# Redesigning a minibinder for pre-mRNA-processing factor 6

The target was pre-mRNA-processing factor 6.

Target sequence: MTLMAKAMQECPSSGILWAEAIFMEARPQRKTKCVDALKRCEHDPHVLLAASMLFWSERKISKARSWFHRTVKIDPDIGDAWAYFYKFEQIHGSEEQQQEVFKHCVNAEPHHGEKWATVSKNIENWRLKTGEILPLCAKSLEIPT

Starting binder: SFFFFLGSIRDIDEVIELRNTLLYYLAANADGDDDHHHHRRRRRRGGASPEERERLMRRVRQLMDLLDDIMDDLLDELPEQQ

All structures and binding effects here were predicted from computer models, and none was measured.

## Design 1: I16F

I16F was a predicted loss for binding. In the starting binder, I16 sat on helix 2 and rested against the target's V35. With phenylalanine there, the model found no convincing way to dock the binder, perhaps because the rigid ring was too bulky for that spot. The starting design remained the parent.

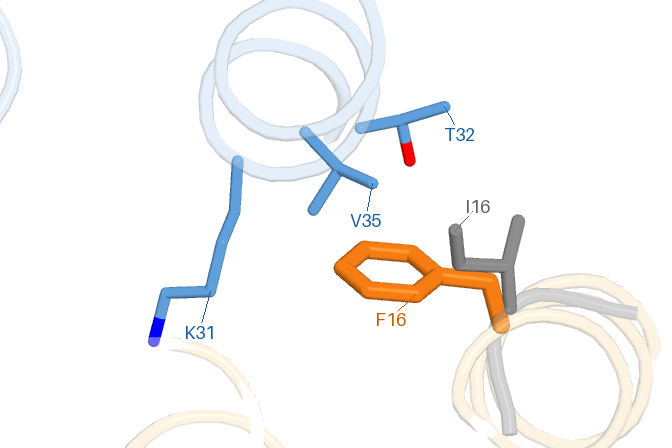
I16F beside target K31, T32 and V35, with the old side chain in gray, the new one in orange and the target's residues in blue. Throughout, dashed lines are the polar contacts of just the one model drawn; the text counts only contacts that most of the models share.

## Design 2: L23Y

The prediction for L23Y was affinity-neutral. Leucine on helix 2 touched target P28, while tyrosine covered both P28 and Q29. Elsewhere, binder R19 gained a hydrogen bond to Q29 and binder M71 reached target V35, but binder L78 lost touch with target L38. These changes may have offset each other, and the substitution was not kept.

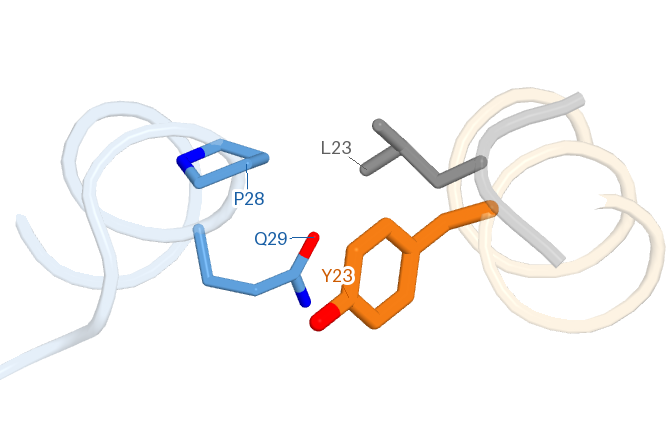
L23Y with target P28 and Q29.

## Design 3: D68Q

Versus the parent, D68Q was predicted to bind worse. D68, on helix 3, only grazed target K31 and K60, yet the variant had no reliable docked structure. An acid can attract nearby lysines without forming a close salt bridge, so the loss of charge may have mattered.

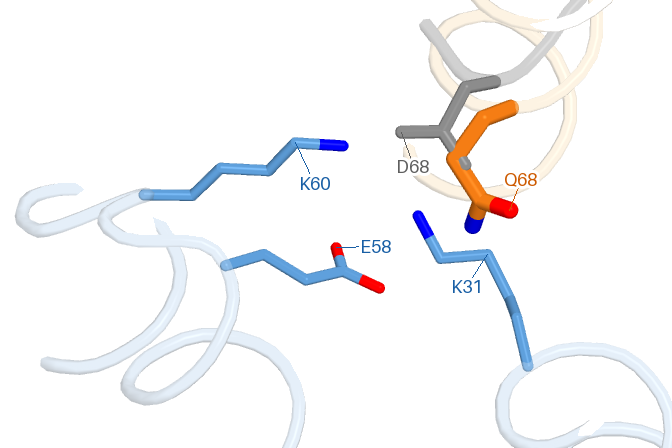
D68Q laid onto the parent's pose, with target K31, E58 and K60.

## Design 4: D72E + D73K

According to the model, D72E + D73K decreased binding. On helix 3, D72 had formed salt bridges with target K31 and K60 and lain against F55, close to the like-charged E58. D73 had paired with target K63. The variant could not be placed with confidence. A lysine facing K63 could be repulsive, and a longer acid might fit poorly, but the two effects were not separated.

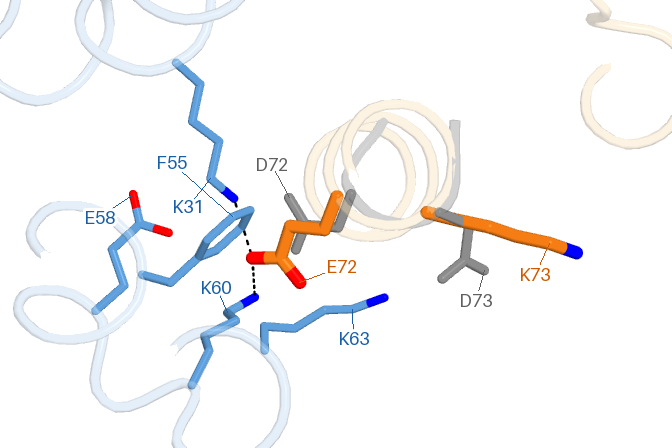
D72E + D73K with target K31, F55, E58, K60 and K63.

## Design 5: N20F + L23E

N20F + L23E appeared to impair binding in the model. On helix 2, N20 had only brushed target Q29 and T32, while L23 leaned on P28. No dependable pose emerged. The pair put a large ring beside polar residues and a charge against a nonpolar proline, and either could have been responsible.

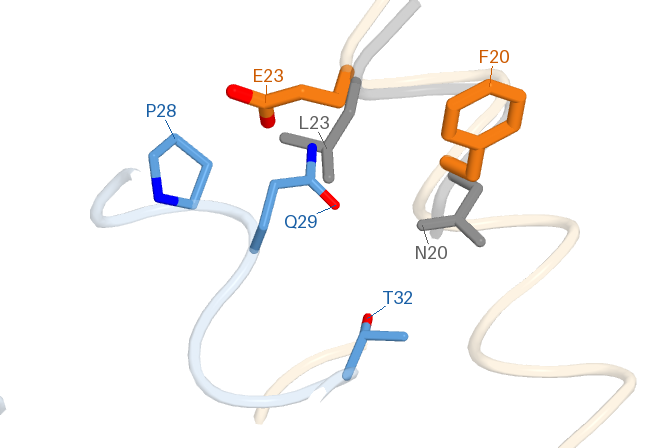
N20F + L23E laid onto the parent's pose, with target P28, Q29 and T32.

## Design 6: R19H

R19H was a large predicted gain for binding. Arginine on helix 2 had hydrogen-bonded to the backbone of target P28, whereas histidine settled against T32, and the whole binder shifted. Binder I12 now met target K39, I16 met T32, and L23 met Q29. Binder D72 gave up its K31 salt bridge and F55 contact, but also escaped the nearby negative charge of E58.

The compact ring probably let helix 2 sit more snugly than the long arginine had. This design became the parent.

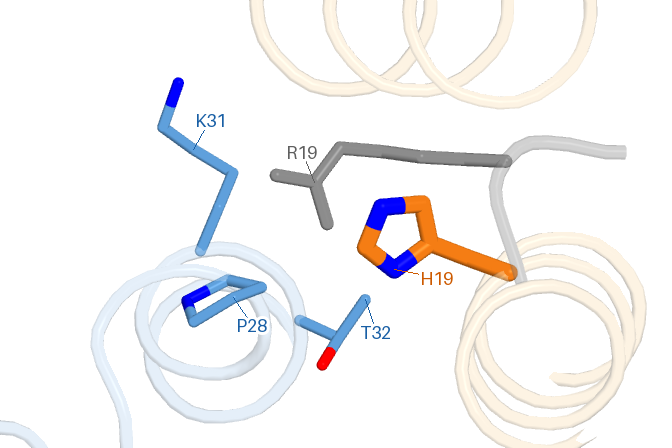
R19H with target P28, K31 and T32.

## Design 7: L67F + L74K

The prediction for L67F + L74K was affinity-reducing. Both sites lay on helix 3. Phenylalanine extended the leucine's contact with target K31 to T32 and V35, while lysine stayed against target L38 and added a salt bridge to E42. Binder M71 also reached target C34. These added contacts did not explain the loss, though placing a charge beside the nonpolar L38 may have carried a cost.

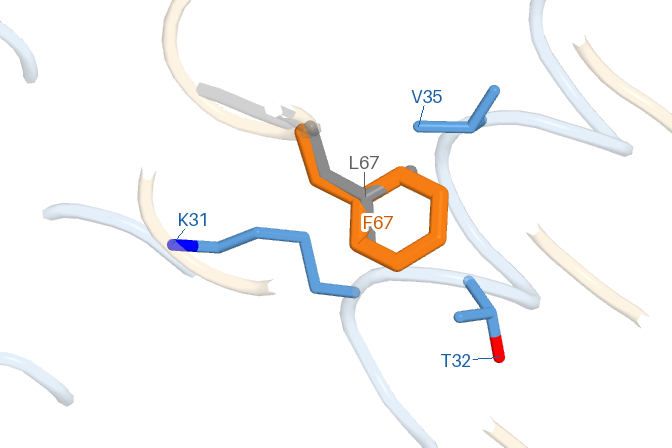
L67F with target K31, T32 and V35.

## Design 8: I70V + D72T

Versus the parent, I70V + D72T was predicted to bind far worse, and its placement on the target was uncertain. On helix 3, I70 had been only at the fringe of target V35, while D72 now formed a salt bridge with target K63. Threonine could not supply that charge and is also a poorer helix former. This made D72T a plausible cause, though it was not tested alone.

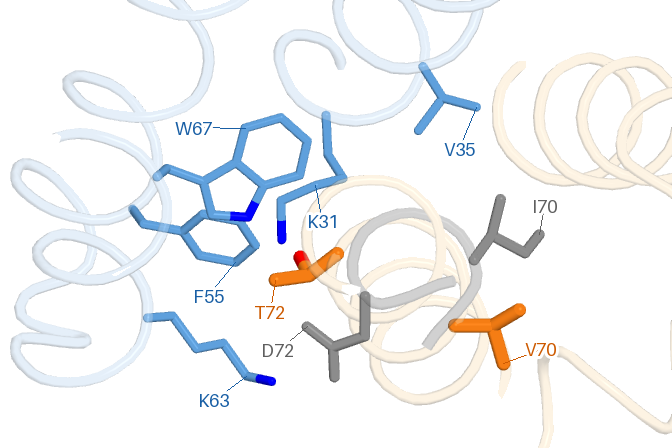
I70V + D72T laid onto the parent's pose, with target K31, V35, F55, K63 and W67.

## Design 9: P79L

According to the model, P79L decreased binding. Proline at the end of helix 3 had touched target H43 and I74. Leucine instead lay against target S66, W67 and R70, with a backbone hydrogen bond to R70, and the binder moved.

Binder N20 gained a hydrogen bond to Q29, and D72 recovered K31 and F55. However, binder I12, H19 and M64 lost their respective contacts with target K39, T32 and K31. The new fit at one end may have come at the expense of helix 2, and the parent stayed.

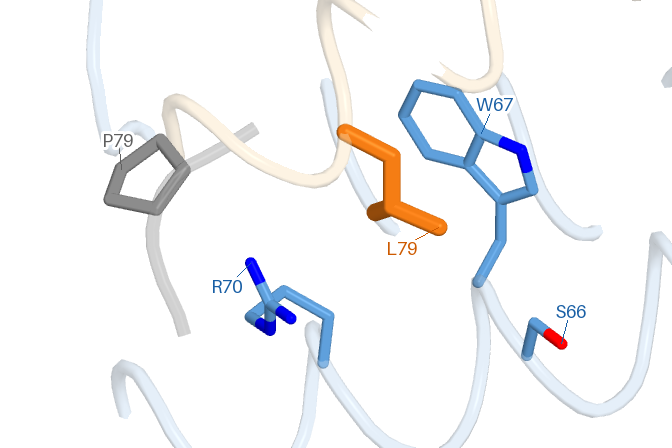
P79L with target S66, W67 and R70, the old binder laid onto the new pose.

## Design 10: L74W + P79L

L74W + P79L appeared to improve binding in the model. On helix 3, position 74 traded leucine's contact with target L38 for tryptophan's with V35 and K39. L79 again met target S66, W67 and R70. As the pose shifted, binder M71 reached T32 and D72 regained K31 and F55, while binder M64 and L67 left K31 and D68 left F55.

Since P79L alone had been unfavorable, tryptophan made the difference in this background, plausibly by covering the valine and the lysine's hydrocarbon stem with its broad ring. L74W was not tested by itself. Both substitutions were carried forward.

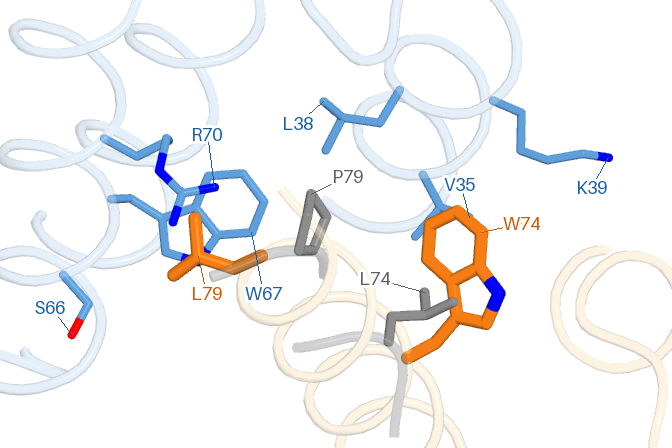
L74W + P79L with target V35, L38, K39, S66, W67 and R70, the old binder laid onto the new pose.

## Design 11: M71N + L78K

M71N + L78K was a large predicted loss for binding. Along helix 3, M71 had spanned target K31, T32 and V35, and L78 had rested on L38. With a short amide and a charged side chain in their places, the model gave no credible complex. Lost hydrophobic packing was the likely reason, though each substitution's share was unknown.

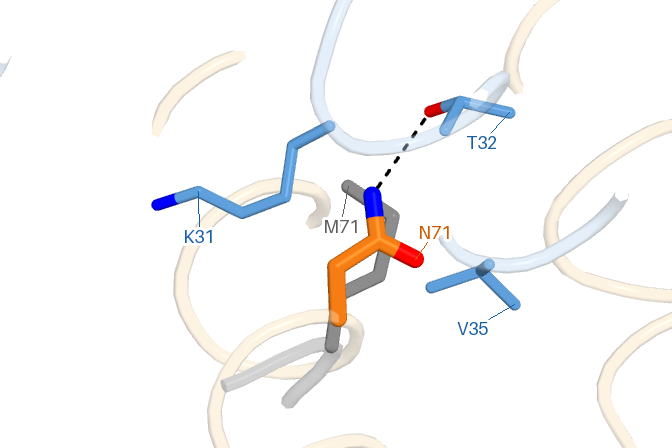
M71N with target K31, T32 and V35.

## Design 12: I16L + Q82N

The prediction for I16L + Q82N was affinity-neutral. Leucine on helix 2 kept isoleucine's contacts with target T32 and V35. At the binder's C-terminus, Q82 had touched target H43 and hydrogen-bonded to R70 and the E42 backbone, while the shorter asparagine only skimmed R70. Those terminal bonds seemed to count for little. Neither substitution was kept.

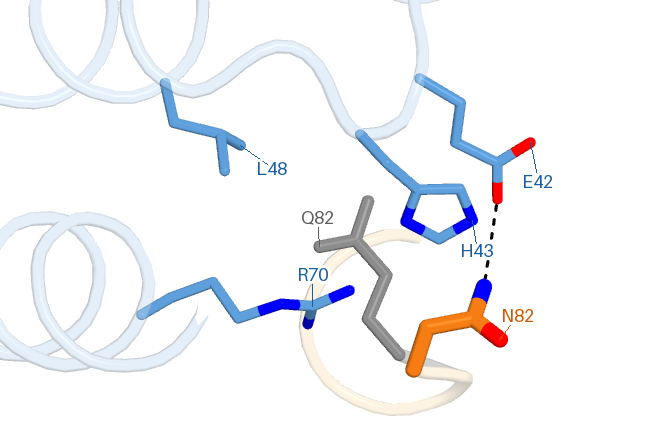
Q82N with target E42, H43, L48 and R70.

## Design 13: L23Y

Versus the parent, L23Y was predicted to bind better. Tyrosine touched target P28 and Q29, just as leucine now did, but binder H19 and N20 gained hydrogen bonds to Q29. Aromatic rings stack well on proline, and this one may have steadied helix 2 where its neighbors could make those bonds.

The same substitution had been neutral in design 2, so its value apparently depended on the changes made since. This design became the parent.

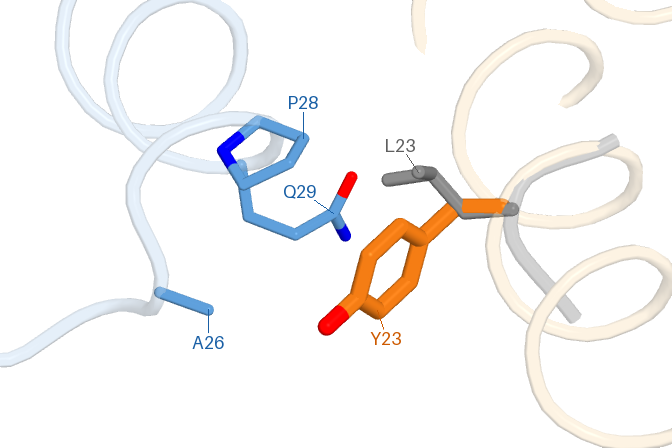
L23Y with target A26, P28 and Q29.

## Design 14: L75M

According to the model, L75M sharply decreased binding. Leucine on helix 3 had nestled among target V35, F55 and W67. Methionine kept W67 but otherwise met target L48, R70 and I74 in a shifted pose. Binder M64 and L67 picked up contacts, while H19, N20 and Y23 all lost theirs with target Q29. Both side chains are hydrophobic, so leucine's branched shape seemed to matter for holding the binder in position.

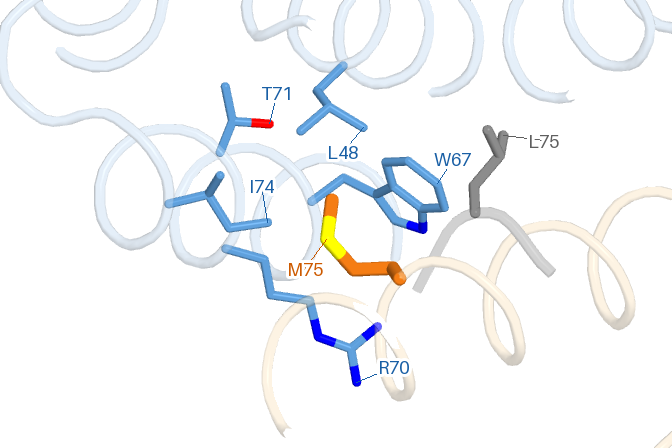
L75M with target L48, W67, R70, T71 and I74, the old binder laid onto the new pose.

## Design 15: A48M

A48M appeared to have no effect on binding in the model. The position lay in a binder loop, where neither alanine nor methionine made lasting contact with the target. The larger side chain presumably had nothing to grip, and the parent was unchanged.

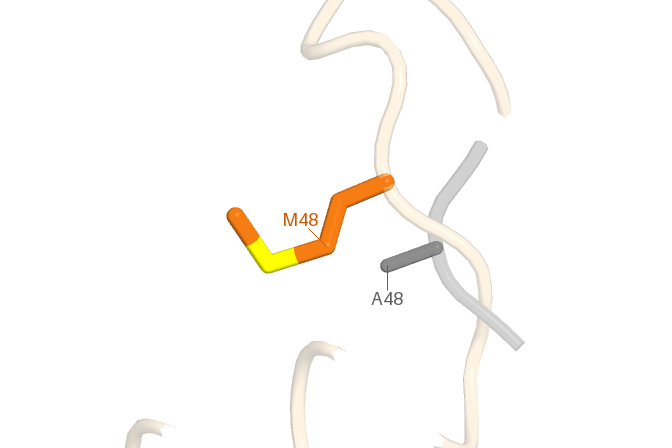
A48M, with no target residue close enough to be drawn.

## Design 16: Q82N

Q82N was predicted to be binding-neutral. The binder's terminal glutamine had hydrogen-bonded to target R70 and the E42 backbone, and asparagine retained only the contact with H43. As in design 12, losing these bonds made little difference, perhaps because water competes well for polar groups at a mobile chain end. Q82 stayed.

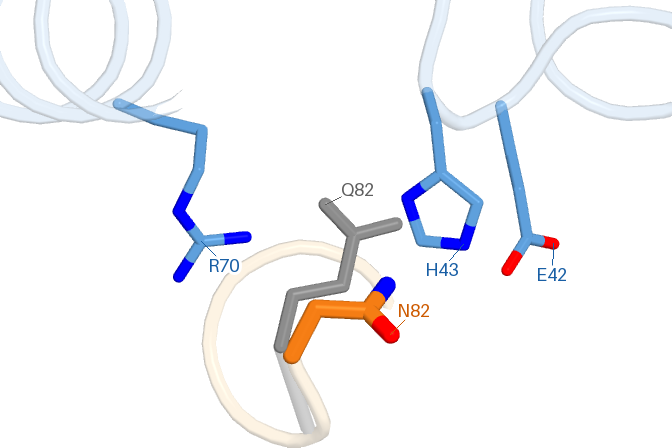
Q82N with target E42, H43 and R70.

## Design 17: I16L + R41G

The prediction for I16L + R41G was affinity-neutral. L16 again preserved the contacts with target T32 and V35, and loop position 41 had no persistent partner as either arginine or glycine. Binder I12 gained target V35, and binder D13 moved clear of the like-charged target D36. These adjustments were apparently too small to matter, and the pair was not kept.

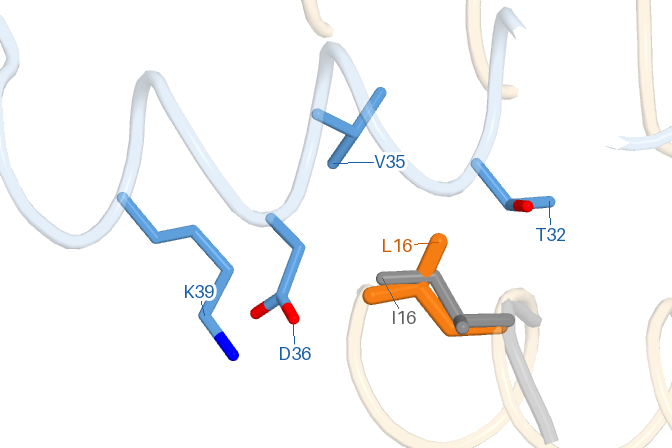
I16L with target T32, V35, D36 and K39.

## Design 18: I16L + L78Y

Versus the parent, I16L + L78Y was predicted to bind about equally well. L16 behaved as before. On helix 3, Y78 kept target L38, reached W67 and hydrogen-bonded to the H43 backbone. Binder W74 gained L38 and L75 gained K31, while D13 drew away from D36 and Q82 lost hydrogen bonds to E42 and R70. There was evidently room for a ring at 78, but the new contacts brought no net benefit and the parent stayed.

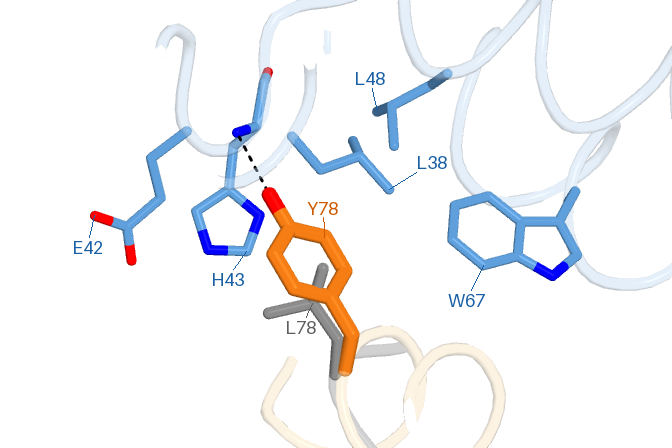
L78Y with target L38, E42, H43, L48 and W67.

## Design 19: W74Q

According to the model, W74Q greatly decreased binding. Tryptophan had covered target V35 and K39, whereas glutamine made no stable contact. Binder M71 also lost V35, and Q82 lost its hold on E42 and H43. Binder D68 gained a salt bridge to K31 but came near the like-charged E58. Together with design 10, this suggested that the large nonpolar ring was an important anchor.

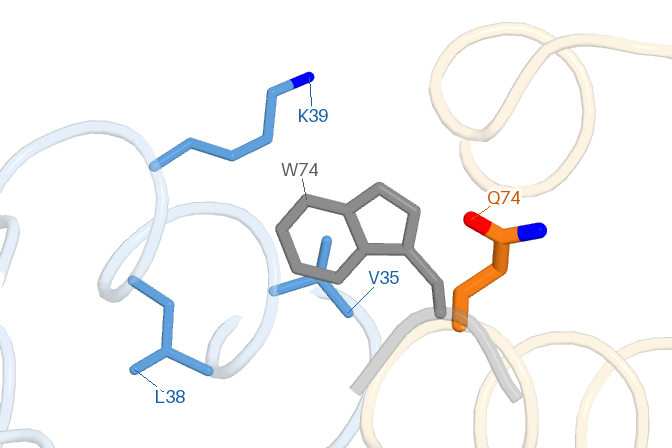
W74Q with target V35, L38 and K39.

## The final design

The best overall was design 13, carrying R19H + L23Y + L74W + P79L. It was predicted to bind far better than the starting design, with a confidently modelled interface.

Final sequence: SFFFFLGSIRDIDEVIELHNTLYYYLAANADGDDDHHHHRRRRRRGGASPEERERLMRRVRQLMDLLDDIMDDWLDELLEQQ

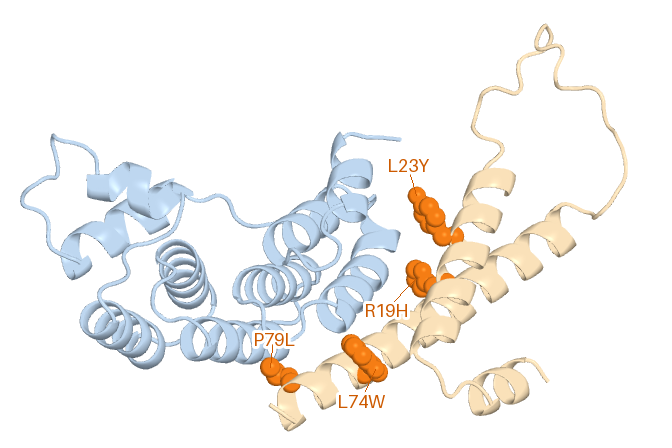
The final complex, with the target in pale blue, the binder in pale orange and the side chains that differ from the start as orange spheres.

## What this target wants

The predictions favored a hydrophobic face on binder helix 3, centered on target V35 and extending to L38, F55 and W67. The clearest preferences were tryptophan at binder position 74 and leucine at 75. M71 and L78 completed that face, with tyrosine tolerated at 78. Leucine at 79 was part of a gain only alongside W74.

On helix 2, the models favored histidine at 19 against target T32 and, in the later background, tyrosine at 23 over P28, with H19 and N20 hydrogen-bonding to Q29. Position 16 suited isoleucine or leucine. Binder D13, D72 and D76 supplied negative charge opposite target K39, K31, K60 and K63. Changes at loop positions 41 and 48 and at the terminal position 82 made little difference.

The predictions argued against phenylalanine at 16, methionine at 75 and polar replacements along the hydrophobic face. They also disfavored losing the acid at 68, and both pairs of substitutions that altered D72. Extra contacts alone were a poor guide: the favored designs kept both helices seated on the target together.